Fitting a minibinder to a bacterial flavodoxin-like protein

A phenylalanine on one of the target's helices was the landmark of this site, with two helices of the starting binder closed around its ring. The target was a bacterial flavodoxin-like domain-containing protein, and the binder was an 86-residue helical minibinder.

Target sequence: MKTAIIYATKHGCTEKCSYTLANELTKDPLLVNLETMKDIDFTQFDLLLLGGSIHAGMINKNLKKFIDKNLNQLIKKKVGLFLCCMEEGEKAQEQFNNAFPEELRNVAKAKGLFGGAFDFEKMNFFEKAIIKKIANIEESVSKIDYKSISSFASEINQIKE

Starting binder: SALSEPMREILPVLARLPGFPERLARTYKESLPEAREAIGREVRERARREGLTPEEAQRVFNERWARAKKLAPEQHALIGRLARAM

Co-folded model of the target and the binder:
């Protein structure tokens, strides 16, 4: 079963989660970052694992464009969906539901909320002040949920032809 | 863009905190003089390390401080617009 992980990120969190997921799959997936490769022929793959992060309340715009453009084809394939976000619990589920169209969510073989991370050092002075003074955070944060990644991979590994 | 990608990712969490608009405004008001002070320290350290003349050090300071004075209100306005859209 030919598999691809198609993700979109400008920084490392979704990419790290995608590689972590890939290392737990029994099939060797092709990894594609839509920020650097926007013209992929995905018709050759039987299983597509789609993942992104939330930017100001919206899924990554390149992932959104890819899904919207190709929705009719994607719903006919085996798909898995994952989201990286700093939200937790019910709010994370709301972000997931807003990030992926209902038609795609209805056919997905696995759905994952992988947590999130942010790089404090990539923030400018005022952004750091906001994080420190409003959220009481003074360093990079990683809340990646590795158990959720493993559970998602287990569901994917159980998919039969 | 005026916002880093990490800030865009955490913004939904921040925007729901109680009193976020008022806390954001206070943060920018307080952090602007703090930025001026931090720039001053960094330029003095660089001048010592690299042997900058007083004139070179002042030029570096003026450029960085002018940039901060422009960035702060632009970023504040953008965050306010994005938070209202959520």

That ring was the target's Phe126, on a helix that also presented Ile130, Ile131 and Ile134. The binder's first helix lay across a neighbouring region around the target's His55, Met86 and Glu87. Every structure and every effect on binding described here came from computer prediction, and none was measured. At each step, a script made one or more swaps in the baseline, the best binder up to that point.

Step 1 was Leu17Lys + Arg23Phe + Gln75Gly. Leu17 had grazed the target's Ile134, Arg23 had lain against that residue and hydrogen-bonded to its backbone, and Gln75 had hydrogen-bonded to the target's Glu127. The variant ranked far worse, and no reliable bound structure emerged. Neither phenylalanine nor glycine can supply those side-chain hydrogen bonds, and glycine tends to loosen a helix, but the blame could not be divided.

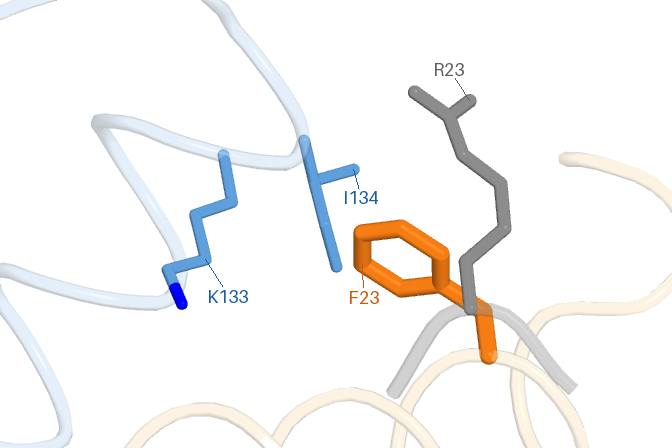
Arg23Phe, overlaid on the earlier pose near the target's Lys133 and Ile134, with the old side chain gray, the new one orange and target residues blue. Here and below, any dashes link polar atoms that lie close in one sampled model; a bond that most other predictions lack is treated as absent in the text.

Step 2 combined Arg23Val + Tyr28Phe + Gln75Lys. Arg23 and Gln75 held the hydrogen bonds just described, while Tyr28 rested on the target's Phe126 and Ile130. Computed binding fell steeply, again without a trustworthy pose. Both variants so far had replaced Arg23 and Gln75, suggesting that at least one mattered in the starting design.

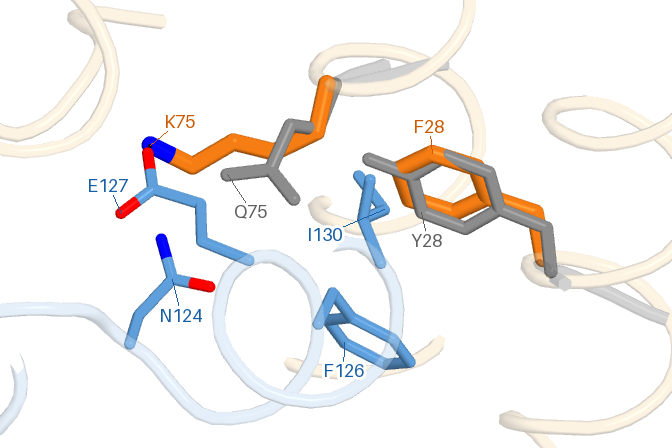
Tyr28Phe and Gln75Lys with the target's Asn124, Phe126, Glu127 and Ile130.

In step 3, the swaps were Ser4Lys + Thr27Glu. Ser4 had hydrogen-bonded to the target's Glu127 through both backbone and side chain, and Thr27 had sat against the target's Ala129 and Ile130. This design ranked much lower and could not be placed with confidence. A carboxylate pressed onto a nonpolar surface may have been costly, as may the loss of the serine hydroxyl.

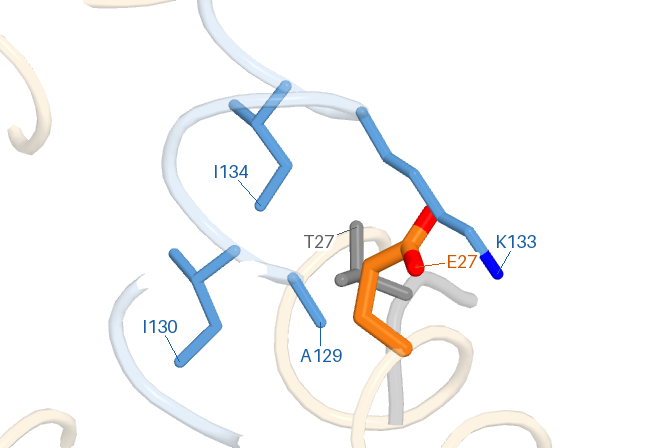
Thr27Glu beside the target's Ala129, Ile130, Lys133 and Ile134.

Step 4 tried Glu5Tyr + Glu30Asp. Glu5 had touched and hydrogen-bonded to the target's Lys10, His11 and His55, and Glu30 had formed a salt bridge with the target's Lys133. Computed binding was about unchanged, and the baseline stayed. Tyr5 kept contact with Lys10 and His11, including a hydrogen bond to Lys10, while the shorter Asp30 hardly reached Lys133. That particular salt bridge seemed dispensable, perhaps because the binder's Glu34 offered the lysine another partner.

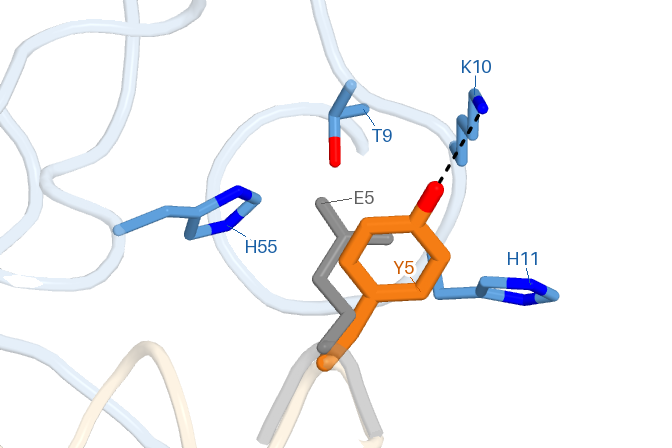
Glu5Tyr with the target's Thr9, Lys10, His11 and His55.

Step 5 was Ala35Val alone, at an alanine that touched the target's Phe125 and Phe126. It ranked about level and was not kept. Valine met the same two rings, while small gains and losses of contact appeared elsewhere. There was apparently room for a slightly larger nonpolar group, but no reward for it.

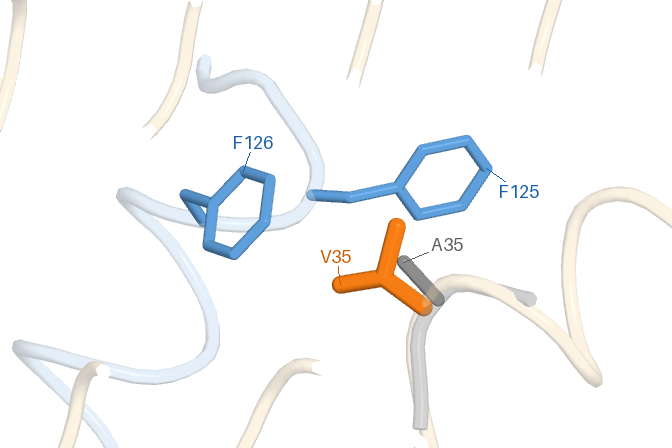
Ala35Val next to the target's Phe125 and Phe126.

Step 6, Arg16Leu, replaced an arginine that formed a salt bridge with the target's Glu87 and leaned on its Lys91. The modelled interaction got weaker. Leu16 found no lasting partner, and the binder's Arg8 lost its contacts with the target's His55 and Ala56. The long, charged arginine had probably helped tether the first helix in a way leucine could not.

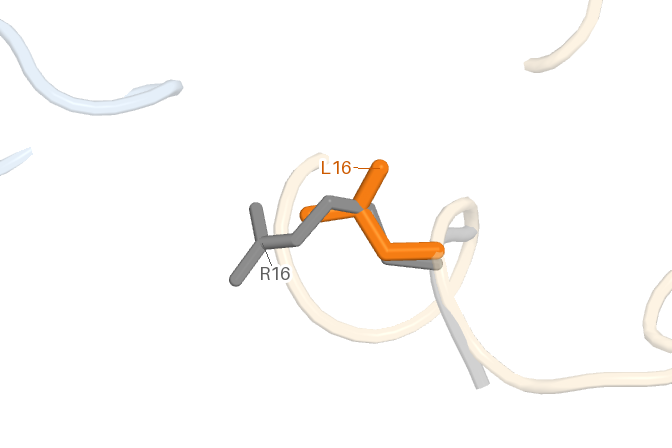
Arg16Leu, with the old binder overlaid on the new pose and no target residue near enough to draw.

Step 7 introduced Val13Arg, where valine had nestled against the target's Met86 and Glu87. Computed binding went down. Arg13 hydrogen-bonded to the backbone of that methionine but formed no salt bridge with Glu87, and the binder's Ile10 lost its own hold on the methionine. A new polar bond apparently did not repay the disturbed nonpolar packing.

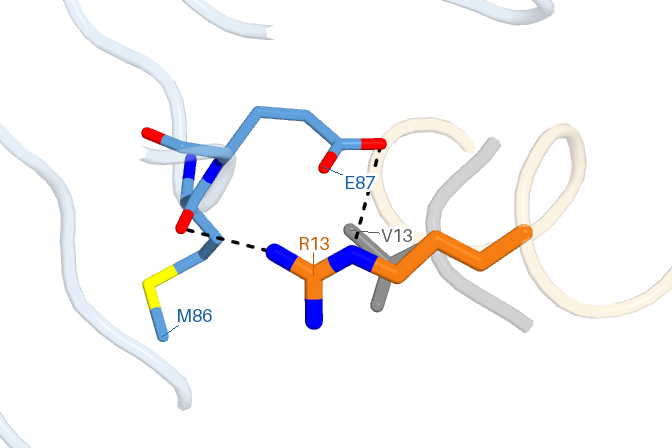
Val13Arg with the target's Met86 and Glu87.

Step 8 paired Pro6Glu + Arg8Tyr. Pro6 had touched only the target's Met123, while Arg8 had lain on the target's His55 and shared a backbone hydrogen bond with its Ala56. The pair ranked better and became the baseline. Glu6 spread across the target's Phe118, Asp119, Lys122 and Met123, and Tyr8 preserved both of the arginine's interactions, although the binder's Gln75 lost its bond to the target's Glu127. The wider reach at position 6 was a plausible cause, but an aromatic ring beside the histidine may also have helped.

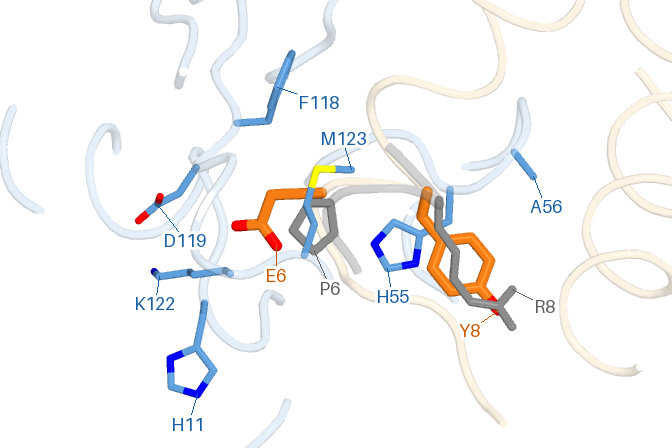
Pro6Glu and Arg8Tyr among the target's His11, His55, Ala56, Phe118, Asp119, Lys122 and Met123.

Step 9 made Arg16Lys + Thr27Val + Ala35Glu. On the target, Arg16 had paired with Glu87 close to the like-charged Lys91, Thr27 had met Ala129 and Ile130, and Ala35 had met Phe125 and Phe126. The variant ranked lower. Lys16 kept the salt bridge and Val27 touched more of the target's helix, but Glu35 lost Phe126, as did the binder's Ser31. A charge beside those aromatic rings was a reasonable suspect, though it was never tested alone.

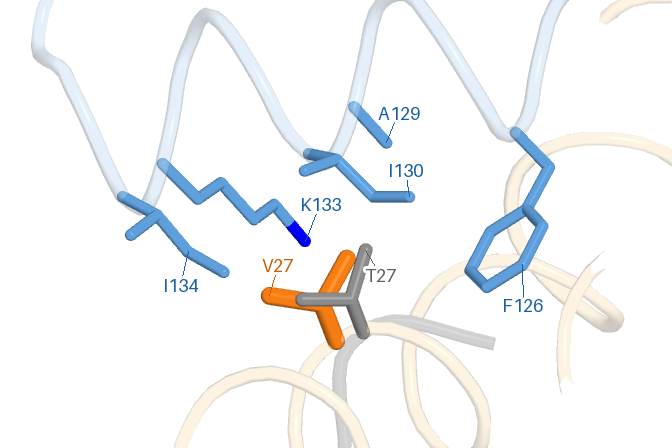
Thr27Val with the target's Phe126, Ala129, Ile130, Lys133 and Ile134.

Step 10 was Glu6Tyr + Glu9Pro + Glu30Asn. Glu6 covered the patch around the target's Phe118, Glu9 now hydrogen-bonded to the target's Ser53, and Glu30 paired with its Lys133. The modelled interaction got much weaker. Tyr6 left Phe118 and Asp119 for the target's His11, Pro9 touched Phe118 instead of Ser53, and Asn30 only brushed the lysine. The binder's Glu5 and Tyr8 also lost hydrogen bonds. Proline lacks a backbone amide hydrogen and may have distorted the first helix, though the other swaps could have contributed.

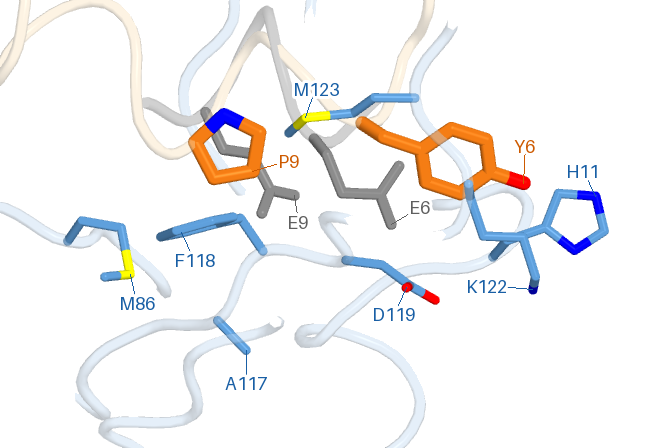
Glu6Tyr and Glu9Pro with the target's His11, Met86, Ala117, Phe118, Asp119, Lys122 and Met123.

Step 11 changed the same serine-bound glutamate on its own, with Glu9Met. Computed binding went up, and this became the baseline. Met9 gave up the hydrogen bond but stayed against the target's Ser53 and reached its Cys84, Cys85 and Met86, while the binder's Glu5 gained a bond to the backbone of the target's Gly12. A long, flexible, uncharged side chain likely suited this sulfur-rich spot better than a carboxylate, which is expensive to remove from water.

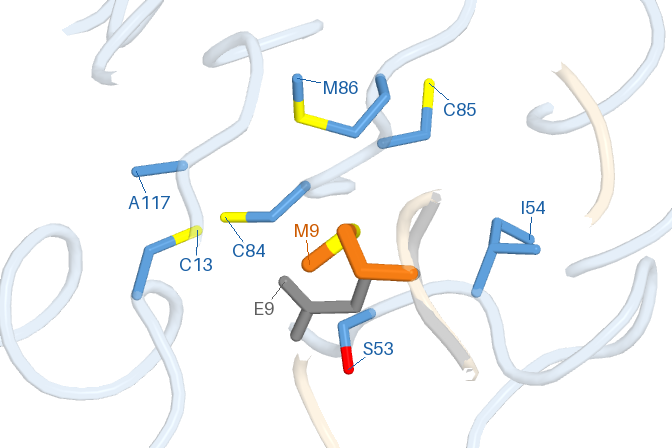
Glu9Met among the target's Cys13, Ser53, Ile54, Cys84, Cys85, Met86 and Ala117.

Step 12 tested Pro12His + Leu14Phe. Pro12 had rested on the target's Glu87, and Leu14 had skimmed its Ile130, Ile131 and Ala135. The design ranked worse. His12 added the target's Gly57 and Phe14 pressed more firmly on all three of its neighbours, yet the binder's Ile10 came away from the target's Met86, as it had with Val13Arg. The added bulk may have propped the first helix out of position.

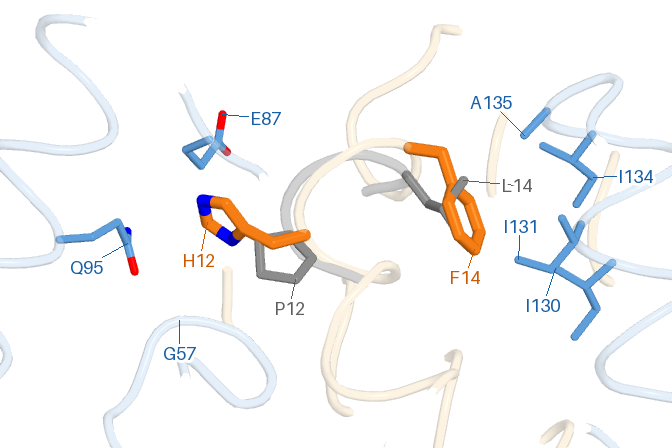
Pro12His and Leu14Phe with the target's Gly57, Glu87, Gln95, Ile130, Ile131, Ile134 and Ala135.

Step 13 was Gln75Asn, at a glutamine by then only loosely touching the target's Asn124, Phe126 and Glu127. Computed binding held roughly steady, and the baseline was retained. Asn75 stayed in faint contact with Asn124 and Glu127. Shortening an amide that was already doing little apparently cost little.

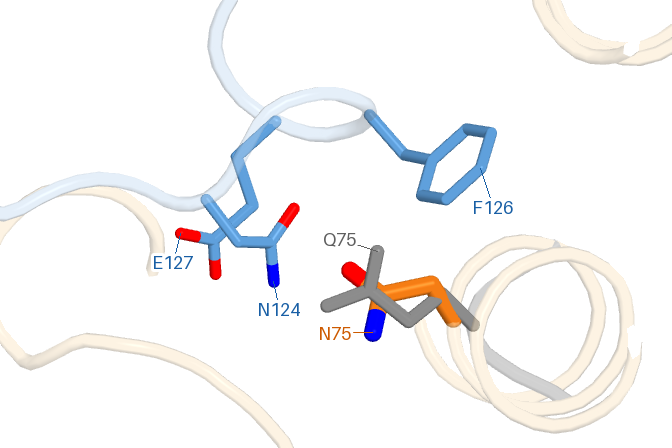
Gln75Asn near the target's Asn124, Phe126 and Glu127.

Step 14 brought Glu6Lys + Leu32Tyr + Glu34Ile. On the target, Glu6 had lain along Phe118, Asp119, Lys122 and Met123, Leu32 had flanked Phe126, and Glu34 had touched Phe125 and paired with Lys133. The ranking dropped sharply, with no dependable complex to inspect. A positive charge beside Lys122, crowding at Phe126 and the missing salt bridge were all possible causes.

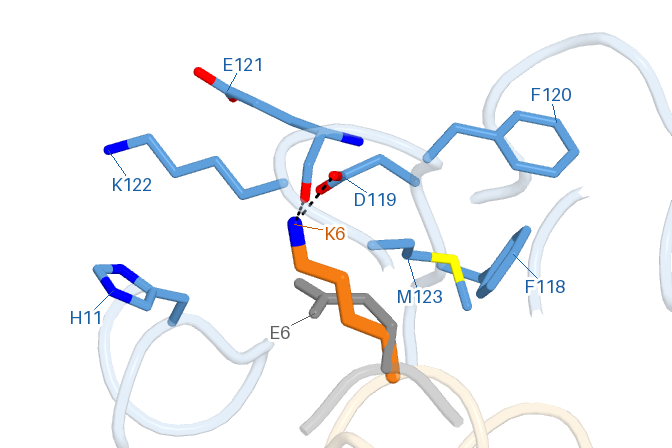
Glu6Lys with the target's His11, Phe118, Asp119, Phe120, Glu121, Lys122 and Met123.

Step 15 joined Met7Ala + Ile79His. Met7 had contacted the target's Met123, Glu127, Ile130 and Ile131, whereas Ile79 had just grazed Ile130. The variant ranked about the same and was set aside. Ala7 retained only Glu127, while His79 settled against Ile130. Either the methionine mattered less than its reach suggested, or the histidine compensated.

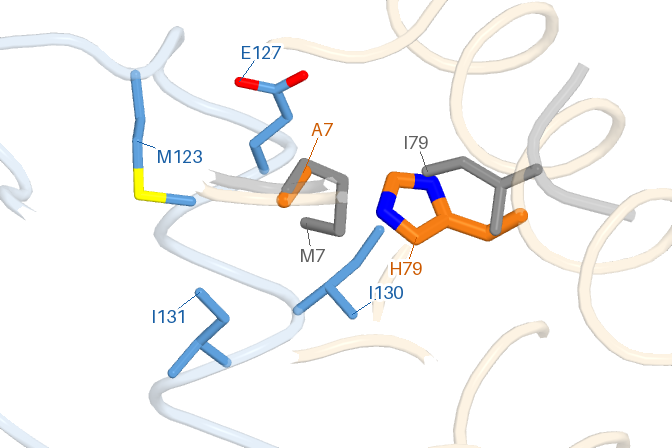
Met7Ala and Ile79His with the target's Met123, Glu127, Ile130 and Ile131.

Step 16 was Val13Leu + Leu71Met + His76Phe. Val13 had sat on the target's Met86 and Glu87, Leu71 had touched its Phe126, and His76 had no consistent partner on the target. The modelled interaction got stronger, and all three swaps were kept. Leu13 made only light contact, Met71 stayed on Phe126, and Phe76 reached both Phe126 and the target's Ile130, while the binder's Tyr28 let go of Phe126. The new aromatic packing was the most obvious explanation, though no variant isolated it.

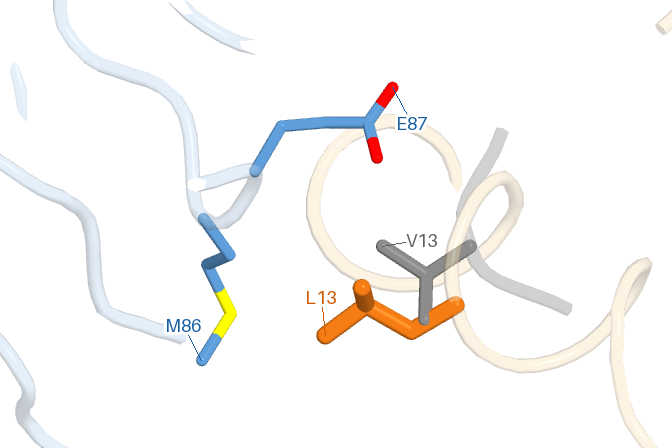
Val13Leu beside the target's Met86 and Glu87.

The best design overall carried Pro6Glu + Arg8Tyr + Glu9Met + Val13Leu + Leu71Met + His76Phe. It ranked far better than the start, with a confidently predicted interface.

Final binder: SALSEEMYMILPLLARLPGFPERLARTYKESLPEAREAIGREVRERARREGLTPEEAQRVFNERWARAKKMAPEQFALIGRLARAM

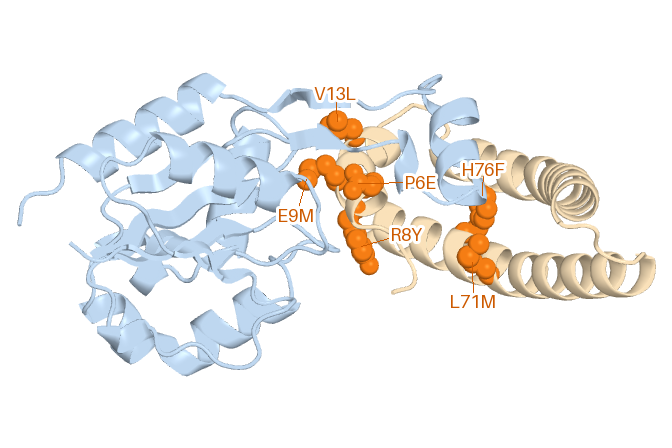
The whole final complex, with the target pale blue, the binder pale orange and side chains that differ from the start as orange spheres.

The predictions favored a largely nonpolar enclosure for the target's Phe126 and Ile130, built from small residues at binder positions 31, 35, 68 and 72 and larger hydrophobic ones at 24, 32, 71 and 76. Along the first helix, they favored methionine at 9 against the target's cysteines, the clearest single gain, with Ile10 on the target's Met86 and Phe118 and an aliphatic residue at 13. Glu6 and Tyr8 were favored as a pair.

Around the edges, the preferred design kept Arg16 for the target's Glu87, Arg23 for the backbone of its Ile134, Ser4 for its Glu127 and acidic residues facing its Lys133. The predictions argued against leucine at 16 and arginine at 13. Less certainly, since these came in combinations, they disfavored glutamate at 27 or 35, proline at 9, lysine or tyrosine at 6, and extra bulk at 12 and 14 that might lift Ile10 off the target.